# Antibody substitutions at the interface with an archaeal TusB/DsrH protein

The target is an archaeal sulfur relay protein of the TusB/DsrH family.

Target sequence: MANRDIFLLTKPPQSERAELCLRLMEHGDDPVLYLAGDGVYNLLDEALMEKWPGKVMACKEDLDARGVQAGEGVRVPEDFYQLLVEEMVAEGSRIYSF

Starting antibody Fv, with heavy chain (HC) and light chain (LC) each numbered sequentially: VH: EVQLQQSGAELVRPGALVKLSCKASGFIFTKSGLHWVKQRPEQGLEWIGRIAPRYGAVIYDPKFQGKASITADTSSNTAYLQLSSLTSEDTAVYYCARDSSKGGSYAMAYWGQGTSVTVSS VL: DIQMTQSPASLSVSVGETVTITCRASENIGTYLAWYQQKQGKSPQLLVYAASNLADGVPSRFSGSGSGTQYSLKINSLQSEDFGNYYCQHTLLTPALTFGGGTKLEIK

Computed backbone of the complex, before any changes:
């Protein structure tokens, strides 16, 4: 099984960093997206959720702080940062931060 | 023909709850966001929040958190605004509006006719 | 939240005159700025999106300009149907999409 490309996005939609992240995900191997900080606003982008269903994780604390209510198809794990660290140390994983 | 048809006027008592509807036609309901906007008599526009209807993600202006609840039903192409614990400050016309994400613009290109809510004792 | 400061609050002008309404954002919003017109008793209607693009059906006497934090809506050769209220709004999904306070355009 191919390992994952892990994308950590902390910048909001309509930003150059978010746009770059999403373009690189199109070229990734089994991409997974972790949204933290202002990155959680990207859940409001309908195209994002259409393209990567089931591939998006979001930080609950950051959602709550920003008045964002996650919809269906997004995972909001209580152990968001533990999962991210596990991905970072997994053999063969590649990490991209934005 | 793009159309947003809003529910009829509401006259309600303080402390009650009201649920307003906005039925969409003439466009793909799940391809754009729906906004709710408040306008008190003789006053400007206040943005309440936006729902992405396909998966239900919502963002609210902090002033409306706890007051407003925005939902959508994709099977009926209808968005809803629920207002709770009504006071005289909630007396207003409430508009729904559709944006487009094309070109990164979330400007509200299409508006419903508005629903008048009057809160009186 | 991004605050939108709109000026003037009102204007009294004659048909045929040229008017400029301004809008200032409290932080850089790039070109993510829209203008709306609302006539008495009607819903708002989109005039300009992305700071300078006219919405479909909007007469060419309207124009939008600006970037960063300062924006203008210009109306050349005012017509009688142009009187009403005008609002700016930033169109960034983050933070909340706030409106300016509005400008009432009245016939002199």
């Amino acid at each position: 099984m191919a390992n994952r490309d892990i994308f950590l996005l902390t910048k909001p939609p309509q930003s150059e960093r978010a746009e770059l992240c999403l373009r690189l995900m199109e070229h990734g191997d089994d991409p997974v997206l972790y949204l933290a900080g202002d990155g959680v606003y990207n859940l409001l982008d309908e195209a994002l959720m259409e393209k990567w269903p089931g591939k998006v994780m979001a930080c609950k604390e950051d959602l709550d702080a920003r008045g964002v209510q996650a919809g269906e198809g997004v995972r909001v794990p209580e152990d968001f940062y533990q999962l991210l660290v596990e991905e970072m140390v997994a053999e063969g994983s590649r990490i991209y931060s934005f | 023909e793009v159309q947003l048809q809003q529910s009829g006027a509401e006259l309600v008592r303080p402390g009650a709850l009201v649920k307003l509807s906005c039925k969409a036609s003439g466009f793909i309901f799940t391809k754009s966001g729906l906004h709710w906007v408040k306008q008190r008599p003789e006053q400007g526009l206040e943005w309440i929040g936006r729902i992405a209807p396909r998966y239900g993600a919502v963002i609210y202006d902090p002033k409306f958190q706890g007051k407003a609840s925005i939902t959508a039903d994709t099977s009926s192409n209808t968005a809803y605004l629920q207002l709770s614990s009504l006071t005289s400050e909630d007396t207003a016309v409430y508009y729904c509006a559709r944006d487009s994400s094309k070109g990164g613009s979330y400007a509200m290109a299409y508006w419903g006719q508005g629903t008048s809510v009057t809160v009186s004792s | 939240d991004i605050q939108m400061t709109q000026s003037p609050a009102s204007l009294s002008v004659s048909v045929g005159e040229t008017v400029t309404i301004t809008c200032r954002a409290s932080e850089n919003i790039g070109t993510y700025l829209a203008w709306y017109q609302q006539k008495q008793g009607k819903s708002p209607q989109l005039l300009v999106y992305a700071a300078s693009n006219l919405a479909d059906g909007v007469p060419s006497r309207f124009s939008g300009s600006g970037s960063g934090t300062q924006y203008s809506l210009k109306i050349n050769s005012l017509q009688s149907e142009d009187f009403g209220n005008y609002y700016c709004q930033h169109t960034l999904l983050t933070p909340a999409l706030t409106f300016g306070g509005g400008t009432k355009l009245e016939i002199k």

Every structure and every change in binding described here is computed, not measured.

## The heavy chain and the acidic side of the target

If the binder takes on HC T30R+P53K, its engagement with the target is predicted to be impaired. HC T30 in CDR-H1 only grazes target E46, whereas arginine forms a salt bridge with target E50. HC position 53 in CDR-H2 stays at the edge of target E46. Losing proline may loosen the loop enough to outweigh the new bridge, though the contacts do not show this. The starting sequence remains the working design.

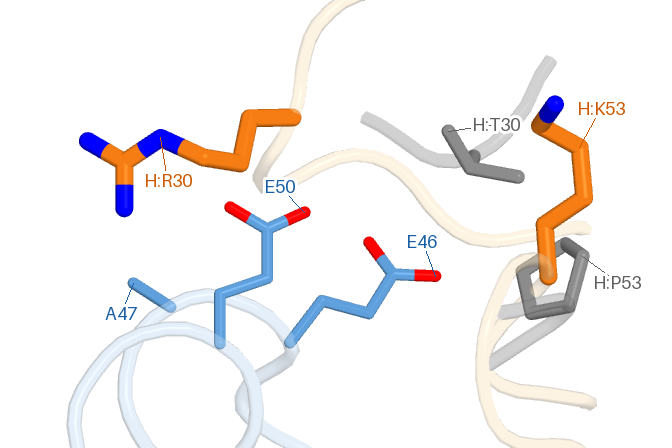
HC T30R+P53K near target E46, A47 and E50, with the old binder laid onto the new pose, old side chains in gray, new ones in orange and target residues in blue. Throughout, dashed lines are the polar contacts of just the one model drawn; only those that persist from model to model count as bonds in the text.

Swapping in HC G56N+A57H is expected to leave a far weaker binder. Both small CDR-H2 residues lie lightly against the target loop around Q69 and G71, and HC A57 also approaches target L43 and L44. The variant cannot be placed reliably on the target. Histidine may be too large for the alanine's space, but the two effects cannot be separated.

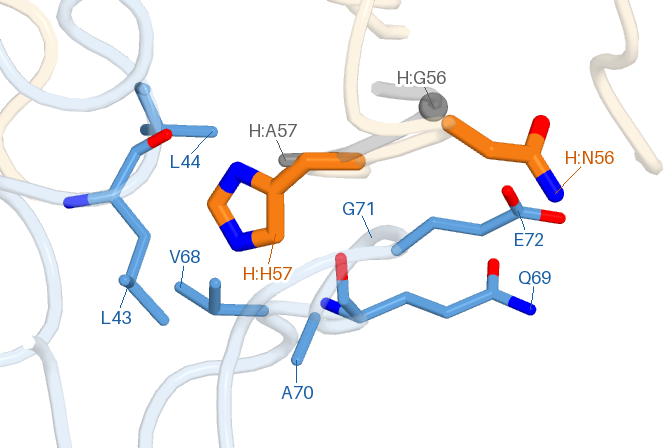
HC G56N+A57H laid onto the earlier design's pose, beside target L43, L44 and V68 through E72.

For HC G56R+G104R, the predicted call is better. HC R56 forms a salt bridge with target E72, where glycine made little contact. In CDR-H3, HC R104 keeps the glycine's backbone hydrogen bond to target Q14, packs against that residue and adds a salt bridge with target D45. Long, positive side chains plausibly suit these acidic surroundings, although neither can be credited alone. Both enter the working design.

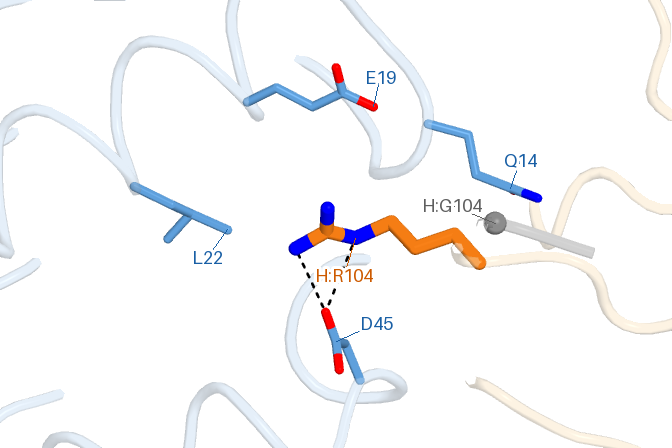
HC G104R among target Q14, E19, L22 and D45.

The HC Y55L+A57K variant shows greatly reduced binding in the prediction. In the working design, HC Y55 rests on target E46, M49 and E50, and its backbone hydrogen bonds to target E46 and E72. No dependable pose emerges for the variant. Leucine lacks the ring's broad face, and lysine may crowd position 57, as histidine may have done.

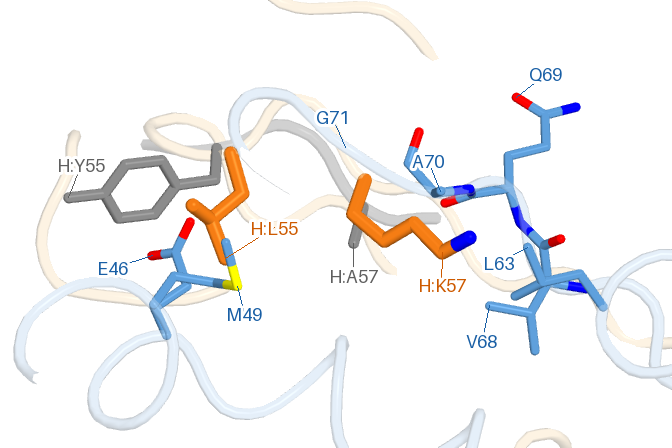
HC Y55L+A57K laid onto the earlier design's pose, near target E46, M49, L63 and V68 through G71.

## Around target Y41, L44 and E46

The HC I59W+LC L92N form is predicted to grip the target far less tightly. HC I59 normally sits on a hydrophobic patch made of target Y41, L44 and V68, while LC L92 in CDR-L3 leans on target Q14. The modelled placement of the variant is too uncertain to read. Tryptophan may overfill the patch, and asparagine offers less nonpolar surface than leucine.

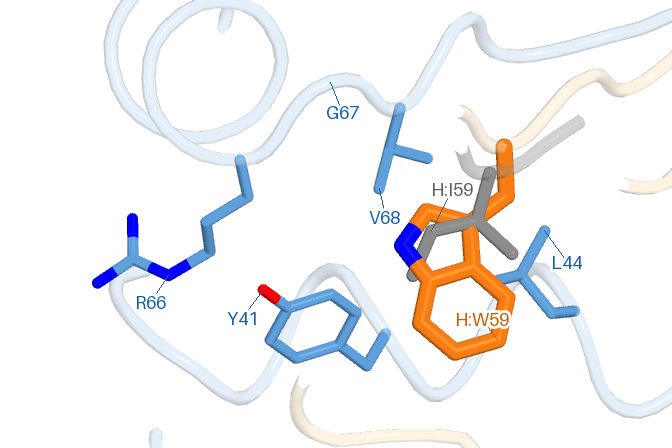
HC I59W beside target Y41, L44, R66, G67 and V68.

Carrying HC Y55E+LC L93G, the binder forms a predicted interaction much weaker than that of the working design, again without a trustworthy pose. Glutamate would put a negative charge where the tyrosine lies against target E46 and E50. LC L93 packs against target L44 and hydrogen bonds through its backbone to target Q14. Glycine removes that packing surface and may make the backbone too mobile.

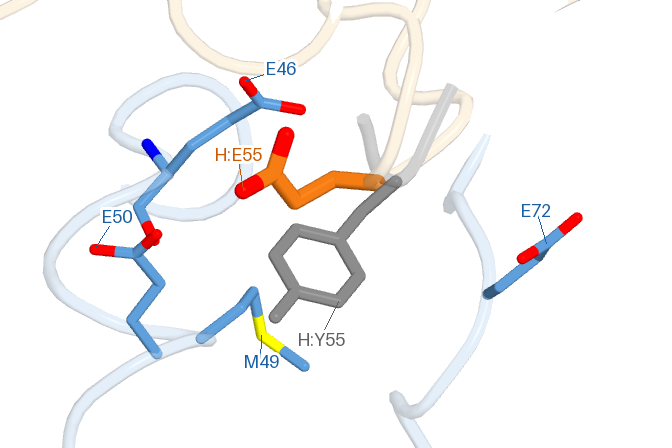
HC Y55E laid onto the earlier design's pose, near target E46, M49, E50 and E72.

If the binder takes on HC I59N alone, its engagement will likely be severely impaired. Asparagine still contacts target L44 but gives up target Y41 and V68. Other contacts shift too: HC R54 loses its salt bridge with target E50, while HC Y106 gains a hydrogen bond to target D45. This single substitution suggests that the patch needs a nonpolar partner, and the tryptophan design hints that size also matters.

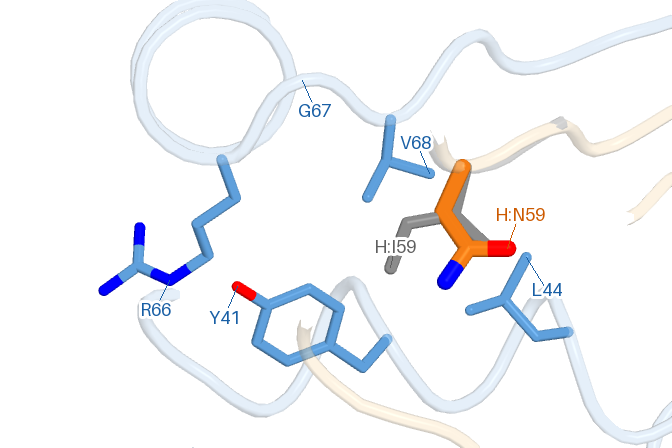
HC I59N beside target Y41, L44, R66, G67 and V68.

Swapping in HC P53R+LC Y32R is predicted to give a much weaker binder. In CDR-L1, LC R32 keeps the tyrosine's packing on target Q14 and adds a hydrogen bond to its backbone. HC R53, like the proline, only skims target E46. HC R50 gains a salt bridge with target E46, but HC R54 loses its backbone hydrogen bond to that residue and its packing on target E50. A disturbed CDR-H2 could explain why the new polar contacts do not pay off.

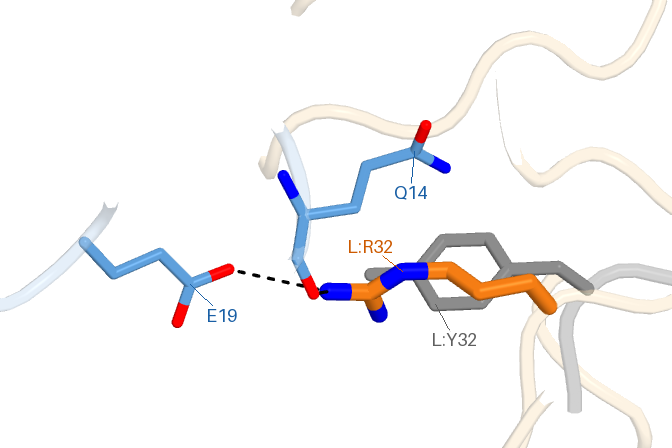
LC Y32R near target Q14 and E19.

## CDR-H3 and CDR-L3 at the target's P12–Q14 loop

For HC R104V+LC T94I, the computed call is worse. HC V104 preserves the backbone hydrogen bond and packing at target Q14 but cannot form the salt bridge with target D45. LC I94 adds target P13 to the threonine's contacts with target P12 and Y41. Elsewhere, HC R54 and Y60 lose packing on target E50 and Q69, respectively. Either the missing charge or the extra bulk at LC position 94 could be responsible.

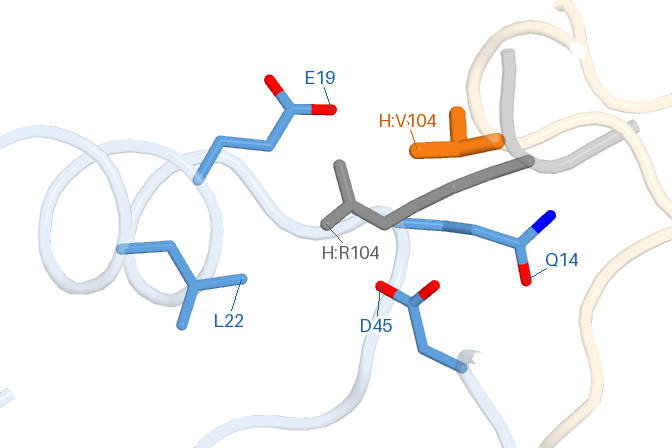
HC R104V among target Q14, E19, L22 and D45.

The HC M108I+LC T94A variant shows improved binding in the prediction. HC position 108 in CDR-H3 has no lasting contact with the target before or after, so any effect there is presumably indirect. LC A94 keeps the contact with target Y41 and lets go of target P12, while LC L93 gains packing on target D45. A smaller side chain may help CDR-L3 settle, but the contacts do not clearly explain the gain. The working design adopts both substitutions.

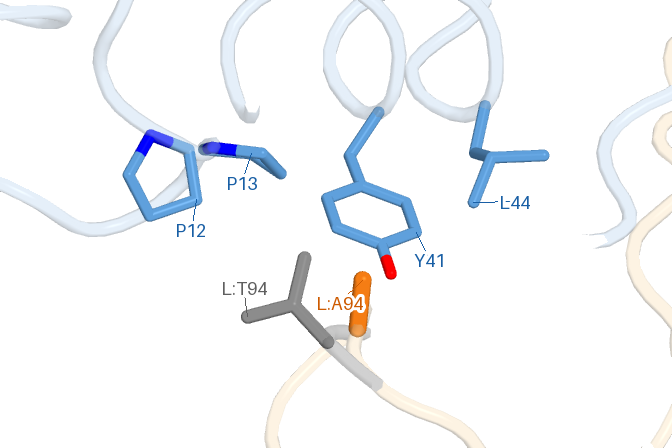
LC T94A near target P12, P13, Y41 and L44.

The HC P53I+LC L92I form is expected to grip the target much less tightly. LC I92 still packs on target Q14, but HC I53 loses even the proline's faint contact with target E46. HC R54 and Y55 both lose their backbone hydrogen bonds to target E46, and HC Y55 stops packing there. A new salt bridge from HC R50 to that glutamate does not appear to compensate.

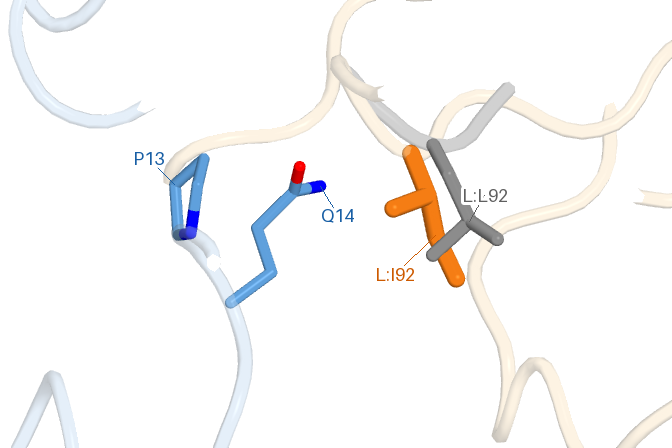
LC L92I, from the paired substitution, beside target P13 and Q14.

Carrying only LC L92I, the binder forms a modelled interaction weaker than that of the working design. Isoleucine branches closer to the backbone than leucine, and here it merely brushes target P13 and Q14. LC P95 gains packing on target Y41, but HC Y55 again loses its hold on target E46. Leucine's shape therefore seems to matter, and the larger loss in the previous design suggests that HC P53I has a cost of its own.

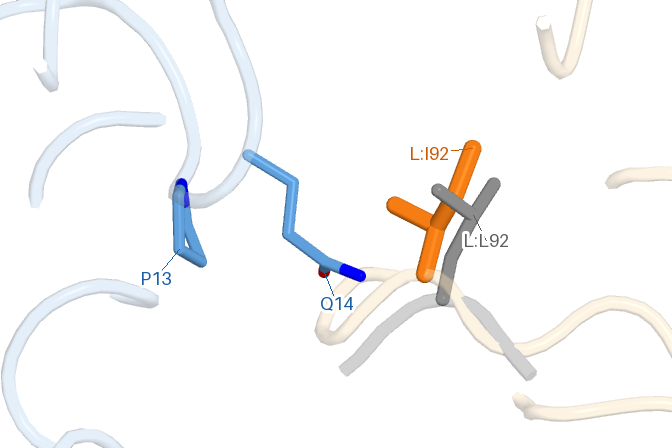
LC L92I on its own beside target P13 and Q14.

## CDR-H2 along target E50 and Q69

If the binder takes on HC R54T+S105P, its engagement will likely be impaired. HC T54 loses the arginine's salt bridge with target E50 and its backbone hydrogen bond to target E46. In CDR-H3, HC P105 just reaches target Q14, with which serine had no persistent contact. However, HC R104 loses its backbone hydrogen bond to target Q14 and LC L92 loses its packing there, perhaps because proline reshapes the loop.

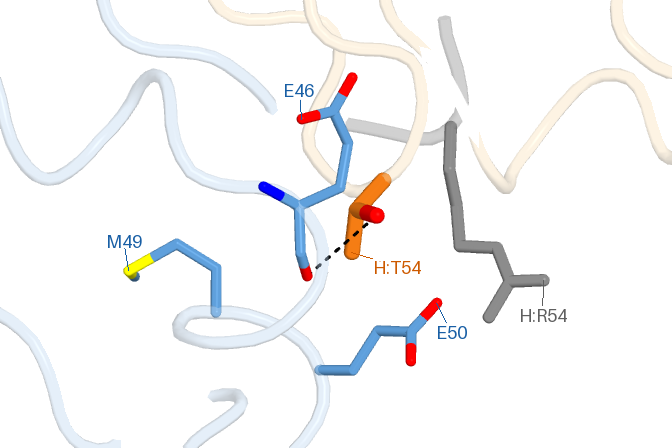
HC R54T near target E46, M49 and E50.

Swapping in HC V58I is predicted to leave a binder about as good as before. The backbone of this residue hydrogen bonds to the backbone of target Q69, which valine and isoleucine both allow. The added packing on target Q69 brings no clear benefit, so the working design keeps valine.

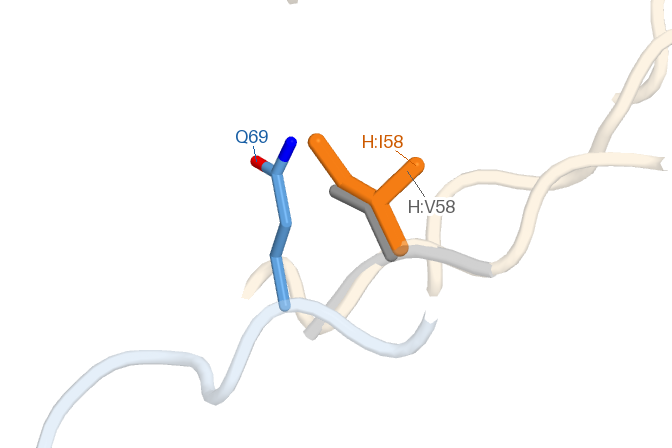
HC V58I beside target Q69.

For HC R54G+Y106E, the predicted call is far worse. HC G54 gives up the bonds to target E46 and E50 and only grazes target E72, while HC Y55 stops packing on target E46. HC K31 picks up a salt bridge with target E50, apparently an insufficient replacement. In CDR-H3, HC E106 loses the tyrosine's packing on target Q14 and brings negative charge toward an already acidic surface.

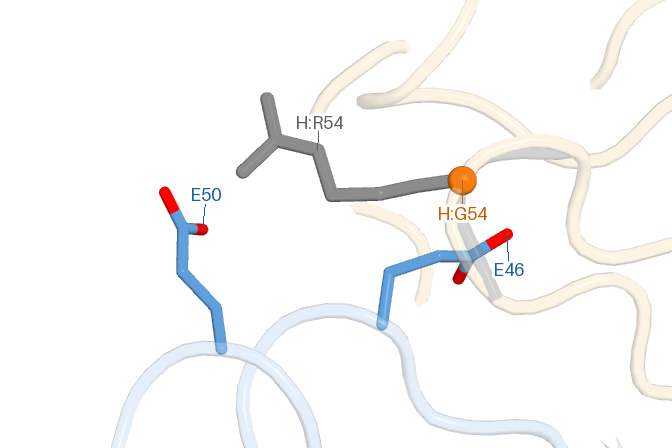
HC R54G near target E46 and E50.

## The loops around target Y41 and Q14

The LC P95G variant shows improved binding in the prediction. Proline and glycine both make only glancing contact with target Y41. The differences lie next door, where LC A94 regains packing on target P12 and LC L93 gives up target D45. Glycine's backbone freedom may let CDR-L3 sit more comfortably against the target. The substitution joins the working design.

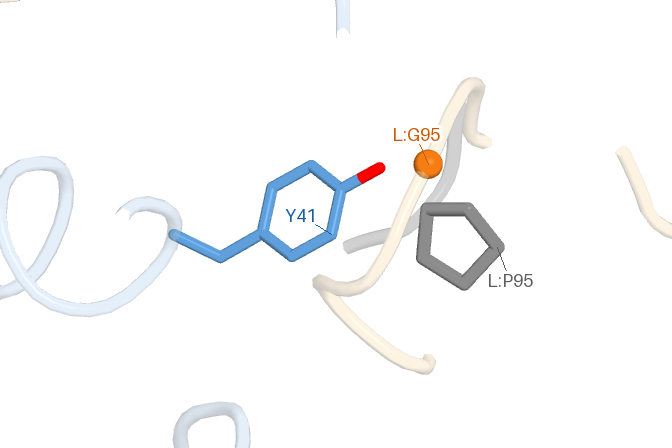
LC P95G near target Y41.

The HC Y106N+LC L92I form is predicted to grip the target less tightly. The tyrosine and leucine both pack against target Q14, and their replacements hardly reach it. LC L92I was already unfavorable alone, so the share due to HC Y106N is unknown. Still, neither asparagine nor glutamate reproduces the ring's contact.

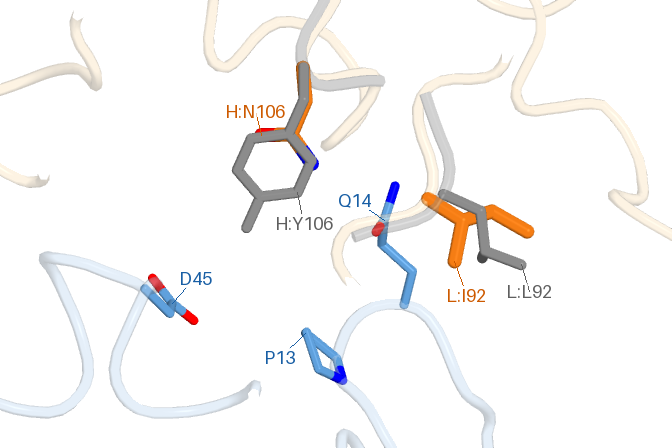
HC Y106N+LC L92I around target P13, Q14 and D45.

Carrying HC S105V+LC L93F, the binder forms a predicted interaction that roughly matches that of the working design. LC F93 retains the leucine's packing on target P13 and L44 and its backbone hydrogen bond to target Q14, suggesting room for a ring. HC V105 adds only slight contact with target Q14. LC A94 loses target P12 and Y41, and HC R104 loses its salt bridge, which in the working design is now with target E19. Neither substitution is kept.

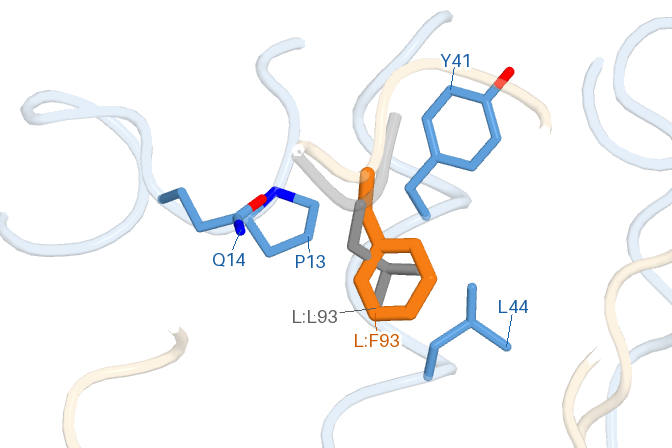
LC L93F among target P13, Q14, Y41 and L44.

## The whole interface

The best design carries HC G56R+G104R+M108I and LC T94A+P95G. It is predicted to bind far better than the starting antibody, and its interface is modelled with confidence.

Final sequence: VH: EVQLQQSGAELVRPGALVKLSCKASGFIFTKSGLHWVKQRPEQGLEWIGRIAPRYRAVIYDPKFQGKASITADTSSNTAYLQLSSLTSEDTAVYYCARDSSKGRSYAIAYWGQGTSVTVSS VL: DIQMTQSPASLSVSVGETVTITCRASENIGTYLAWYQQKQGKSPQLLVYAASNLADGVPSRFSGSGSGTQYSLKINSLQSEDFGNYYCQHTLLAGALTFGGGTKLEIK

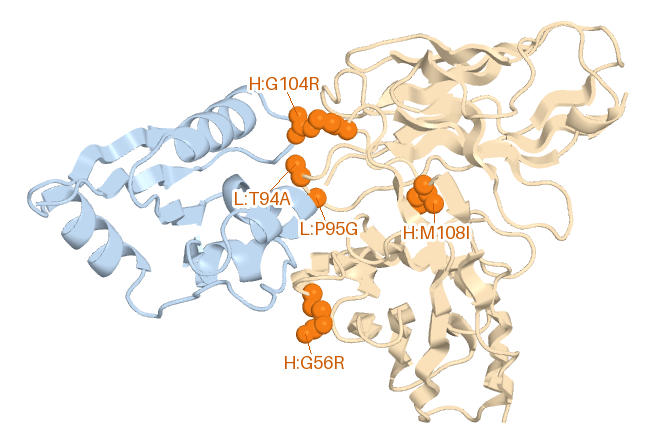
The final complex, with the target in pale blue, the binder in pale orange and side chains that differ from the start as orange spheres.

The predictions favor a medium-sized hydrophobic side chain at HC I59, against target Y41, L44 and V68. Beside it, HC V58, Y60 and Y55 pair their backbones with target Q69, G67 and E72, and HC R50 hydrogen bonds to the backbone of target L44. Arginine suits HC positions 54, 56 and 104, where it reaches target E50, E72 and either E19 or D45. Added positive charge is not enough in itself, as the designs at HC positions 30, 53 and 57 and LC position 32 suggest.

Target Q14 is the other focus. It takes backbone hydrogen bonds from HC R104, LC T91 and LC L93, and packs against HC Y106, LC Y32 and LC L92. Here the predictions favor the two tyrosines, leucine at LC position 92, a large hydrophobic residue at LC position 93, and small residues at LC positions 94 and 95.

They disfavor asparagine at HC position 59 and isoleucine at LC position 92, each tested alone. On the less certain evidence of paired substitutions, they also argue against replacing HC P53, R54 or Y55, enlarging HC A57 or I59, stripping the side chain from LC L93, and placing glutamate against this acidic surface.